Engineer: The target is a fucose-specific lectin from Rhizopogon, with this sequence: MSKPIFPPCAMAGQMASIVLRGQSGLLWRTYTLCSDNKIHQIAMNDPNTLQFVDNLIGGPTPMPNSPIAAVSWGVTNFQARLFYFTEDCKVQEMYYTQLLARSIPGWEVTSTIGDVVPGSVALYAQVAANGDNLEEVRVGYQSPSNPETITESYWVGVGPWKTRTYPKEMN

The starting design is a 67-residue minibinder: MTKEEEKELQAKENKEFTELAAKHLDKMSKSEAKVVLQEFHYREAQKDVKLPPEAKKVIKQLEEKVK

In silico complex, binder last:
């Protein structure tokens, strides 16, 4: 019998998904916390068959019921980023890249982006890209320093990541 | 995973990426070099991330290639 994807009798957390155009067709990828409280990739190349491969993506231990956000871009050199909250209440980024014809063993760990309110489920991620050229990445979350607003950390193609809160002007 | 283990893994991954970029530098098209250079900038923008010392040379070579 196959192992259940979600913990028994528990409400499943947020799922995230992306669709990439691969050489042999579309690549359908879903990310969720599974019954082991770790983030898994559920990979399908043909969703109509319901055949899939379950991969552990690794990385720092997620906060219980952590939300997940995922973005992807590229037309020749496909890339993706995954964001979630760690048990020590940080926004964790993971990245996947097919640059340089890499036979990538999996997702890579980057640094953390910022602090989150313990137990928060507020997370979004956005990408703006033109083909293979990444223009912006934006990640929104609830921070302890400004918990009544949205904190957004972002990169606009040059320089360091920046962070803002909104609606700052309304408060 | 500990903070030290995370930093060690991150450094290993960046070293591997840098070495792979150096290996492919002569074969890259201008468009591929542009994307690879952007990935170096993305990694440089990460908080508390240190690229290996040889990355400076590779980045400079990529910059020349995309001119």
């Amino acid at each position: 019998m196959s192992k259940p994807i979600f913990p028994p009798c528990a409400m499943a957390g947020q799922m995230a998904s992306i669709v990439l155009r691969g050489q042999s067709g579309l690549l359908w990828r879903t990310y969720t916390l599974c019954s082991d409280n770790k983030i898994h990739q559920i990979a399908m190349n043909d969703p109509n068959t319901l055949q899939f491969v379950d991969n552990l993506i690794g990385g720092p231990t997620p906060m219980p019921n952590s939300p997940i956000a995922a973005v992807s871009w590229g037309v020749t050199n496909f890339q993706a980023r995954l964001f979630y909250f760690t048990e020590d209440c940080k926004v964790q980024e993971m990245y996947y890249t097919q640059l340089l014809a890499r036979s990538i063993p999996g997702w890579e760990v980057t640094s953390t982006i910022g602090d989150v309110v313990p137990g928060s489920v507020a997370l979004y991620a956005q990408v703006a890209a033109n083909g293979d050229n990444l223009e912006e990445v934006r990640v929104g979350y609830q921070s302890p320093s400004n918990p009544e607003t949205i904190t957004e950390s972002y990169w606009v193609g040059v320089g360091p990541w920046k962070t803002r809160t909104y609606p700052k002007e309304m408060n | 995973m500990t903070k030290e283990e995370e930093k060690e893994l991150q450094a290993k991954e960046n070293k591997e990426f840098t070495e792979l970029a150096a290996k492919h530098l002569d074969k890259m098209s201008k468009s591929e070099a542009k994307v690879v250079l952007q990935e170096f900038h993305y990694r440089e923008a990460q908080k508390d991330v240190k690229l290996p010392p040889e990355a400076k040379k590779v980045i400079k070579q990529l910059e020349e290639k995309v001119k």

Where does it sit?

Analyst: Two binder helices lie across target strands bearing R81, E93, Y95, E108 to S111, L134 and W155, bordered by loops carrying P60, L99, L100, R102 and W161. All structures and effects on binding here are computed estimates, not measurements.

Engineer: Each step mutates the baseline, the best design so far. Tell me if E6F with Q38A compromises binding.

Analyst: Yes, predicted binding falls sharply. On the first helix, F6 extends its contact from target P60 to V109, T110 and S111. On the second, A38 gives up glutamine's hydrogen bonds to target N133 and the L134 backbone, and binder K3 loses its salt bridge to target D88. These losses may outweigh the added packing.

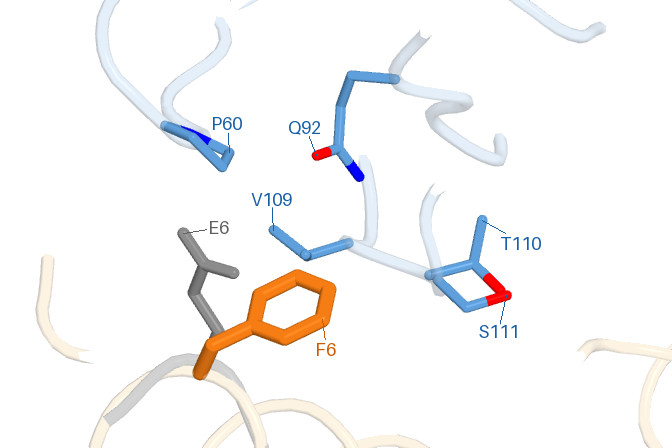
E6F near target P60 and V109 to S111, with the old side chain gray, the new one orange and target residues blue. The close-ups each come from a single predicted structure, whose polar contacts are dashed; a bond that most other predictions lack is treated as absent in the text.

Engineer: Do E13V, L20Y, E32W and E39Y together improve binding, or are they a liability?

Analyst: They're a major predicted liability. V13 loses a hydrogen bond to the target's V109 backbone, and Y39 trades a salt bridge with target R81 for packing on Y95. Y20 and W32 both meet target L99. The pose shifts, perhaps to accommodate the new rings, so no single mutation can be blamed.

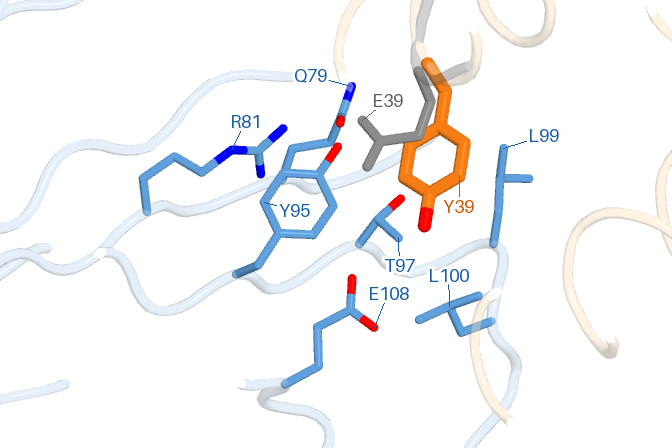
E39Y among target R81, Y95 and L99.

Engineer: Would the E6R, E13F variant bind less well than the baseline?

Analyst: No, it's predicted to bind better, and it becomes the baseline. R6 moves from target P60 to V109. F13 packs against target E108 and V109, removing a negative charge beside E108, which plausibly helps. Binder M1 now reaches P60, and binder Q10 hydrogen-bonds to target T110 and S111.

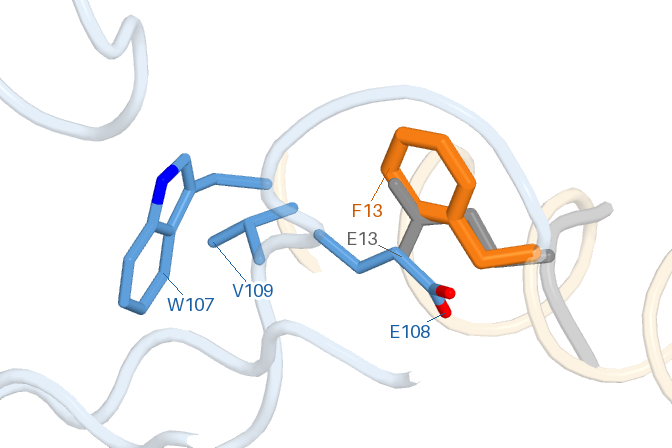
E13F beside target E108 and V109.

Engineer: Does M1S with F13M strengthen the binder's hold?

Analyst: No, predicted binding stays roughly level, so the baseline stands. The terminal S1 lets go of target G59 and P60, while flexible M13 keeps E108 and V109 and adds Y95 and T110. Binder Q10's hydrogen bonds disappear. Either gains and losses cancel, or these contacts matter little.

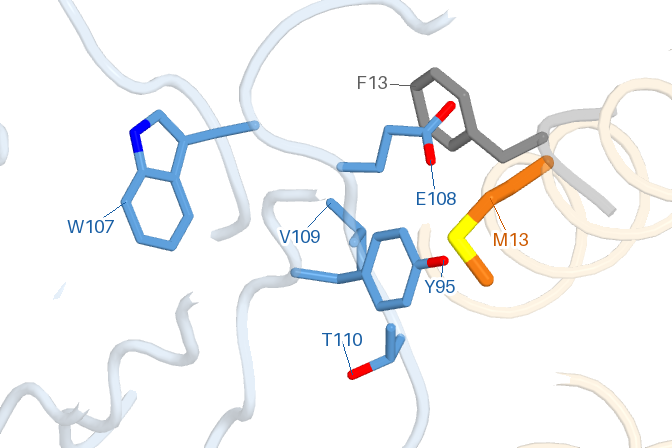
F13M with target Y95 and E108 to T110.

Engineer: Predict the consequence of Y42P with Q46I for target engagement.

Analyst: Probably far weaker engagement, and the prediction can't place the binder reliably. In the baseline, Y42 nestles among target R81, Y95, L134, W155 and W161, and both it and the loop residue Q46 hydrogen-bond to target E93. Proline removes the ring and may distort the second helix, while isoleucine's side chain cannot hydrogen-bond.

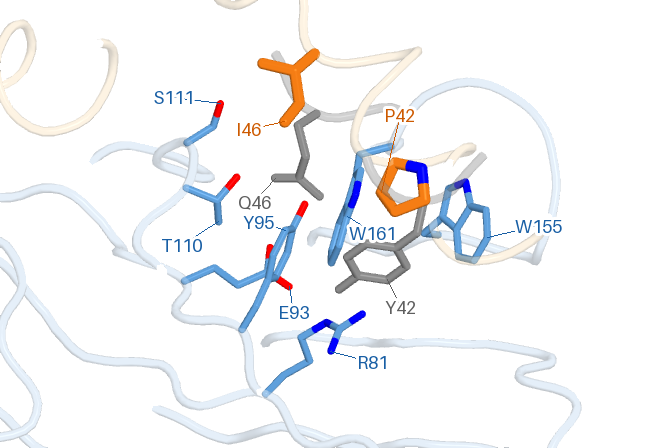
Y42P and Q46I laid onto the earlier pose, near target E93, Y95 and W155.

Engineer: What consequence does F13H with Q38S have for binding?

Analyst: Predicted binding becomes weaker. H13 keeps the packing on target E108 and V109 and adds a hydrogen bond to the V109 backbone, though binder Q10 loses its own bonds. S38 has no lasting contact with target N133 or L134. As with alanine, a short side chain at 38 seems to leave that patch uncovered.

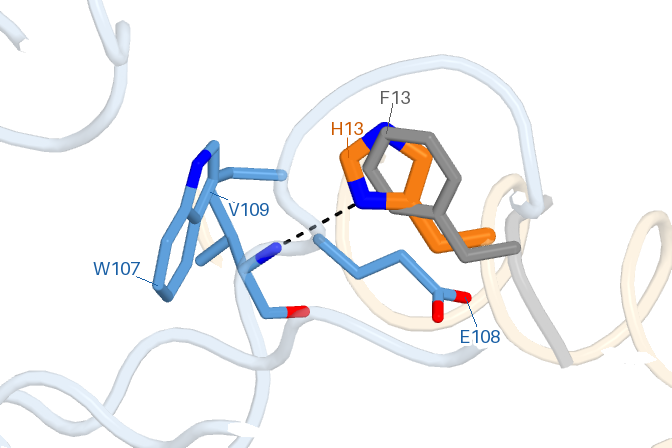
F13H beside target E108 and V109.

Engineer: Tell me if V35L with A45M compromises binding.

Analyst: No, predicted binding is intact but no better, and neither is kept. On the second helix, L35 stays on target L99 and exchanges N77 for D132. M45 stays on target P160 and exchanges W155 for G159. The extra bulk appears merely to relocate contacts.

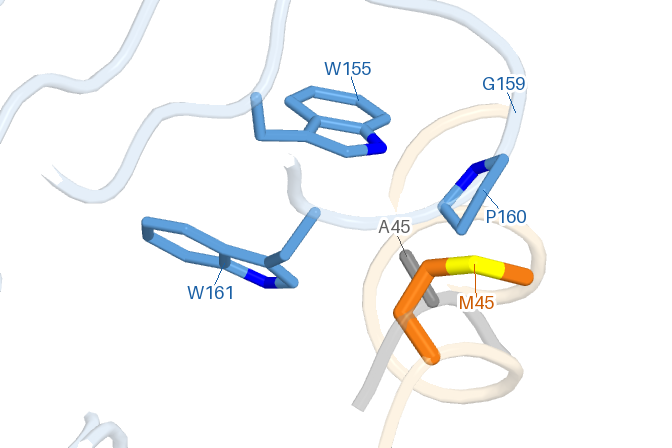
A45M near target W155, G159 and P160.

Engineer: Does F13L with V35D improve binding, or is it a liability?

Analyst: Neither; it's predicted to be neutral, leaving the baseline in place. L13 holds target E108 but loses V109. D35 still touches target L99 and brings a negative charge near D132. That should be unfavorable, so position 35 looks forgiving, perhaps because water screens the charges.

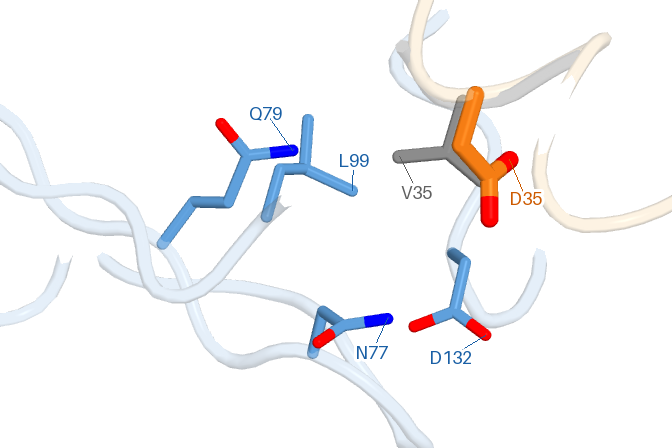
V35D near target L99 and D132.

Engineer: Would the Q10H, F17I, Y42M, Q46T variant bind less well than the baseline?

Analyst: Yes, far less well in the prediction. H10 touches target T110 without glutamine's hydrogen bonds, and I17 adds target I104 to L99. M42 retains nonpolar packing on target Y95, L134 and W155 but loses R81, E93 and W161. T46 also loses its bond to E93. I suspect the lost ring and E93 bonds, though nothing isolates them.

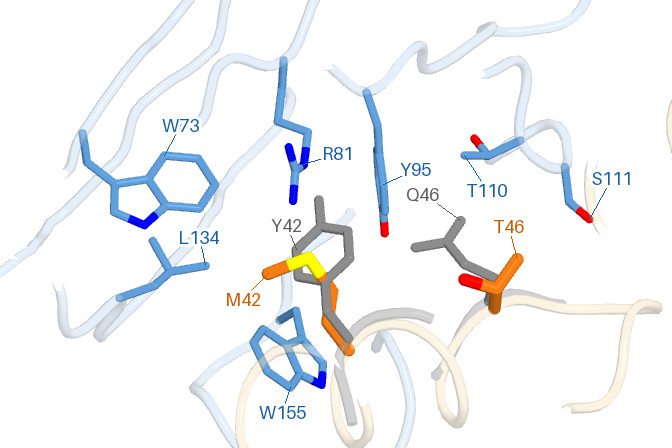
Y42M and Q46T with target R81, Y95, L134 and W155.

Engineer: Does F13Q with E39L strengthen the binder's hold?

Analyst: Yes, predicted binding strengthens, and this is the new baseline. Q13 hydrogen-bonds to the target's V109 backbone, as the original glutamate did, but brings no charge to E108. L39 gives up the salt bridge to target R81 and packs against Q79, so that bridge looks dispensable. Binder Q38 and Y42 also reach target W155 and V137, respectively.

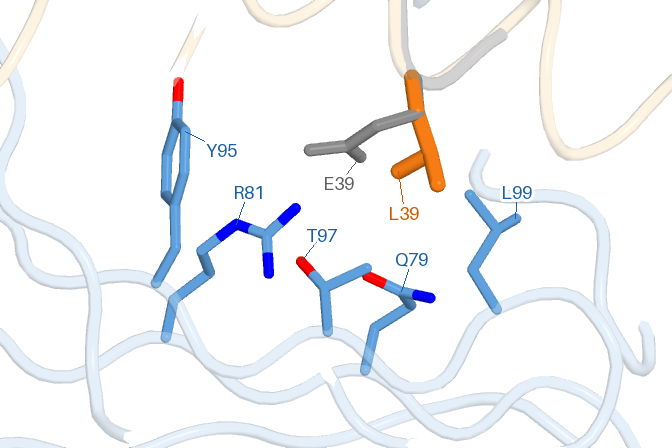
E39L near target Q79, R81 and L99.

Engineer: Predict the consequence of Q10A with Q46L for target engagement.

Analyst: Probably weaker engagement. A10 still touches target T110 but forfeits the hydrogen bonds to T110 and S111. L46 replaces a hydrogen bond to target Y95 with packing on S111 and W161. The new nonpolar contacts apparently don't repay what the glutamines supplied.

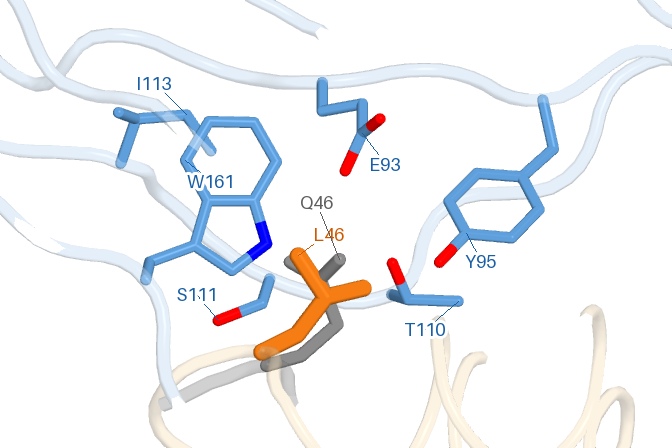
Q46L among target Y95, S111 and W161.

Engineer: What consequence does R6Y with K47H have for binding?

Analyst: Binding is expected to weaken. Y6 adds hydrogen bonds to target Q92 and the T110 backbone, and loop residue H47 preserves the backbone bond to target S111. Binder M1 leaves target G59 and P60, but M1S did too without evident cost, so the contacts don't explain this well.

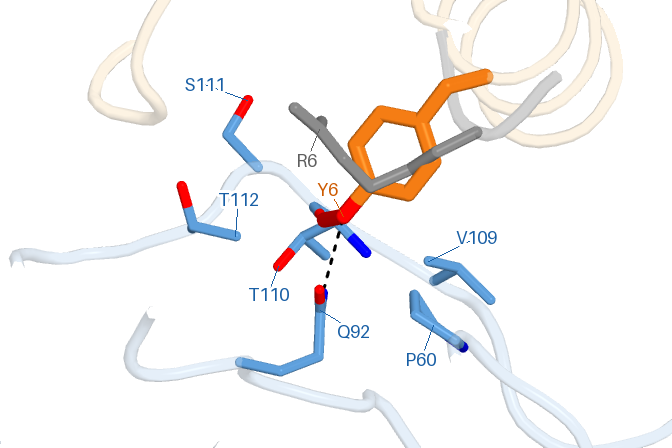
R6Y near target Q92 and V109 to S111.

Engineer: Tell me if R6L, E32W, Q38E and Y42W together compromise binding.

Analyst: Yes, predicted binding is severely compromised. L6 touches target P60 and V109, W32 adds target N77 and L99, and W42 keeps most of tyrosine's contacts, including the E93 hydrogen bond. E38 loses its bonds to target N133 and L134 and its packing on W155. A charge near acidic D132 may suit that patch poorly, though any of the mutations could contribute.

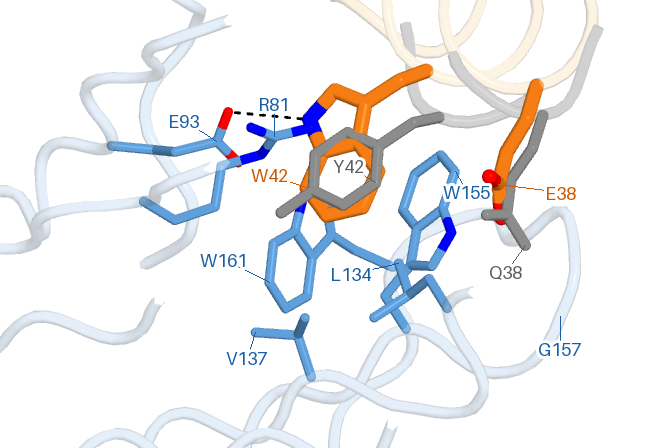
Y42W and Q38E with target E93, L134 and W155.

Engineer: Do K7I, Q10M, H24E and Q38V together improve binding, or are they a liability?

Analyst: They improve predicted binding and are all carried forward. M10 replaces hydrogen bonds with packing along target V109 to S111. E24 stays on target L100 and gains a salt bridge to R102. V38 covers target L134 and W155 without hydrogen bonds, suggesting that packing is what the earlier replacements lacked. Position 7 has no persistent contact before or after. Binder R6 and Q46 gain hydrogen bonds to target T110, and the credit can't be divided.

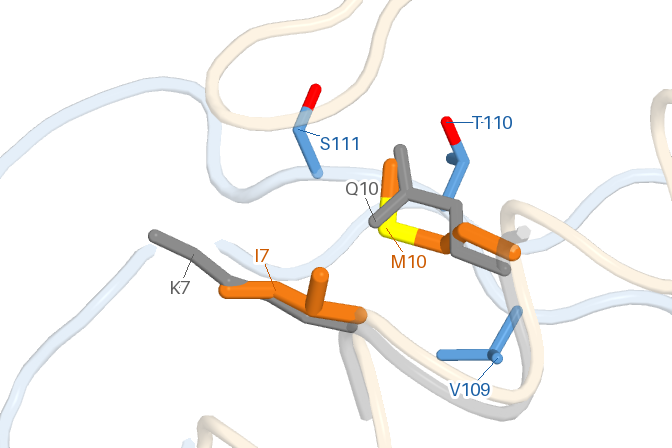
Q10M and K7I with target V109, T110 and S111.

Engineer: Would the R6M, Q13A variant bind less well than the baseline?

Analyst: Yes, it's predicted to bind less well. M6 packs against target P60 and V109 but loses the hydrogen bond to the T110 backbone. A13 still touches target E108 but loses the bond to the V109 backbone. Releasing both ties may loosen the first helix from this strand.

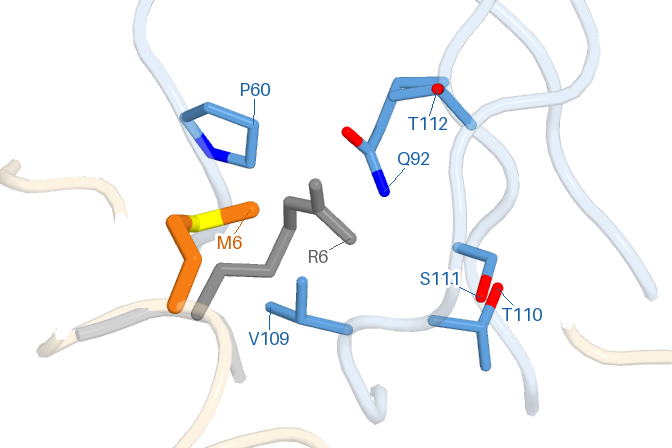
R6M near target P60, V109 and T110.

Engineer: Does R6F with L39I strengthen the binder's hold?

Analyst: No, predicted binding gets much weaker. F6 loses the bond to the target's T110 backbone and takes over G59 and P60 from binder M1, while binder M10 slips off target S111. I39 touches target Q79 just as leucine does, though its branching suits a helix less well. The contacts only partly explain so large a drop.

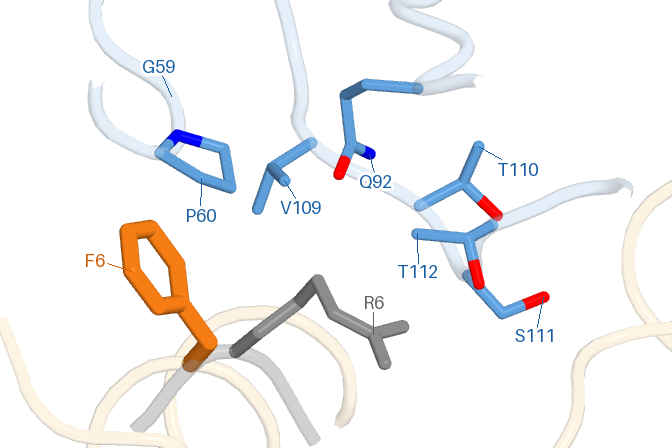
R6F near target G59, P60, V109 and T110.

Engineer: Predict the consequence of M10Q, Q13F, M28L and V35I for target engagement.

Analyst: Probably no real change, so the baseline stays. Q10 touches only target T110, and F13 keeps E108 without the V109 backbone bond. Between the helices, L28 covers target L100 as methionine does, while I35 adds target N133 to D132. Binder R43 gains a hydrogen bond to target T97, which may help offset the losses.

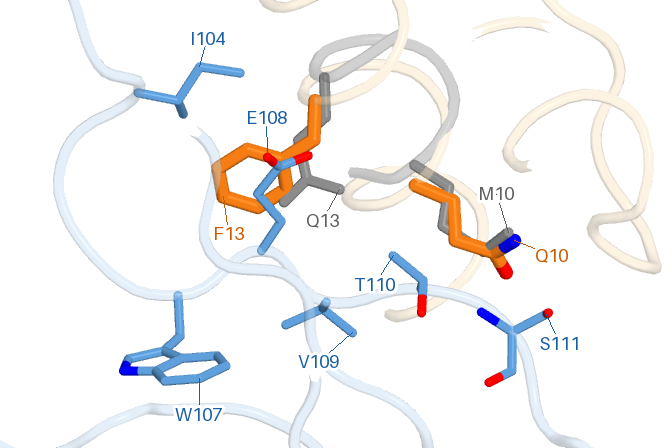
M10Q and Q13F along target E108 to S111.

Engineer: What consequence does M28W with K34Y have for binding?

Analyst: Predicted binding becomes weaker. W28 meets only target L100, as methionine does, and Y34 firms up a glancing contact with target N133. Binder E24 loses its packing on L100, perhaps crowded by the tryptophan, and binder K47 no longer packs against target S111.

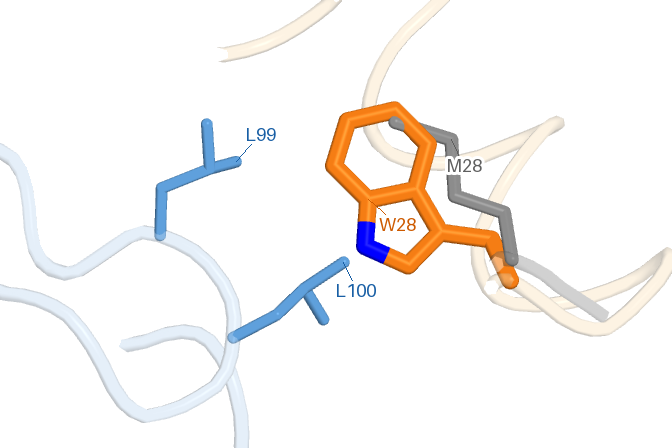
M28W beside target L99 and L100.

Engineer: Which design comes out best overall?

Analyst: The one carrying E6R, K7I, Q10M, E13Q, H24E, Q38V and E39L. It has a confidently modelled interface and is predicted to bind far better than the start: MTKEERIELMAKQNKEFTELAAKELDKMSKSEAKVVLVLFHYREAQKDVKLPPEAKKVIKQLEEKVK

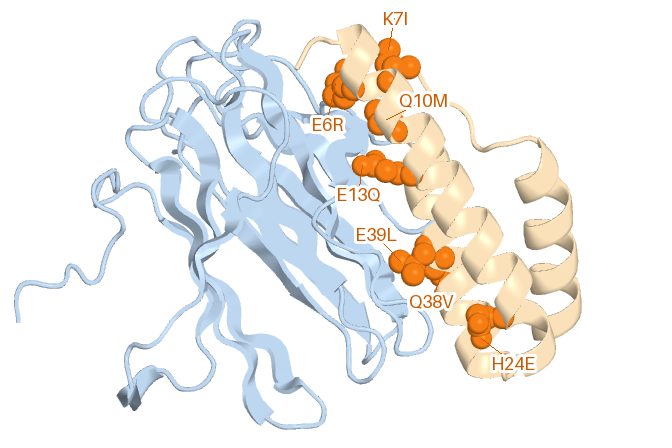
The final complex, with the target pale blue, the binder pale orange and side chains that differ from the start as orange spheres.

Engineer: So what does this target want from a binder?

Analyst: The predictions favor Y42 at the center, its ring among target R81, Y95, L134, W155 and W161 and its hydroxyl bonded to E93. Nearby they favor a polar Q46, a side chain at 38 that covers L134 and W155, such as valine, and leucine at 39.

Along the target strand from E108 to S111, they favor arginine at 6, methionine or glutamine at 10, and an uncharged, reasonably large residue at 13, such as glutamine or phenylalanine. Binder F17, L20 and M28 cover target L99 and L100, with E24 pairing with R102. Position 35 is permissive.

They disfavor replacing Y42 or Q46, small or acidic residues at 38, aromatic or nonpolar replacements for R6, and added rings around L99 and L100. Because the mutations come in groups, each of these preferences remains an inference.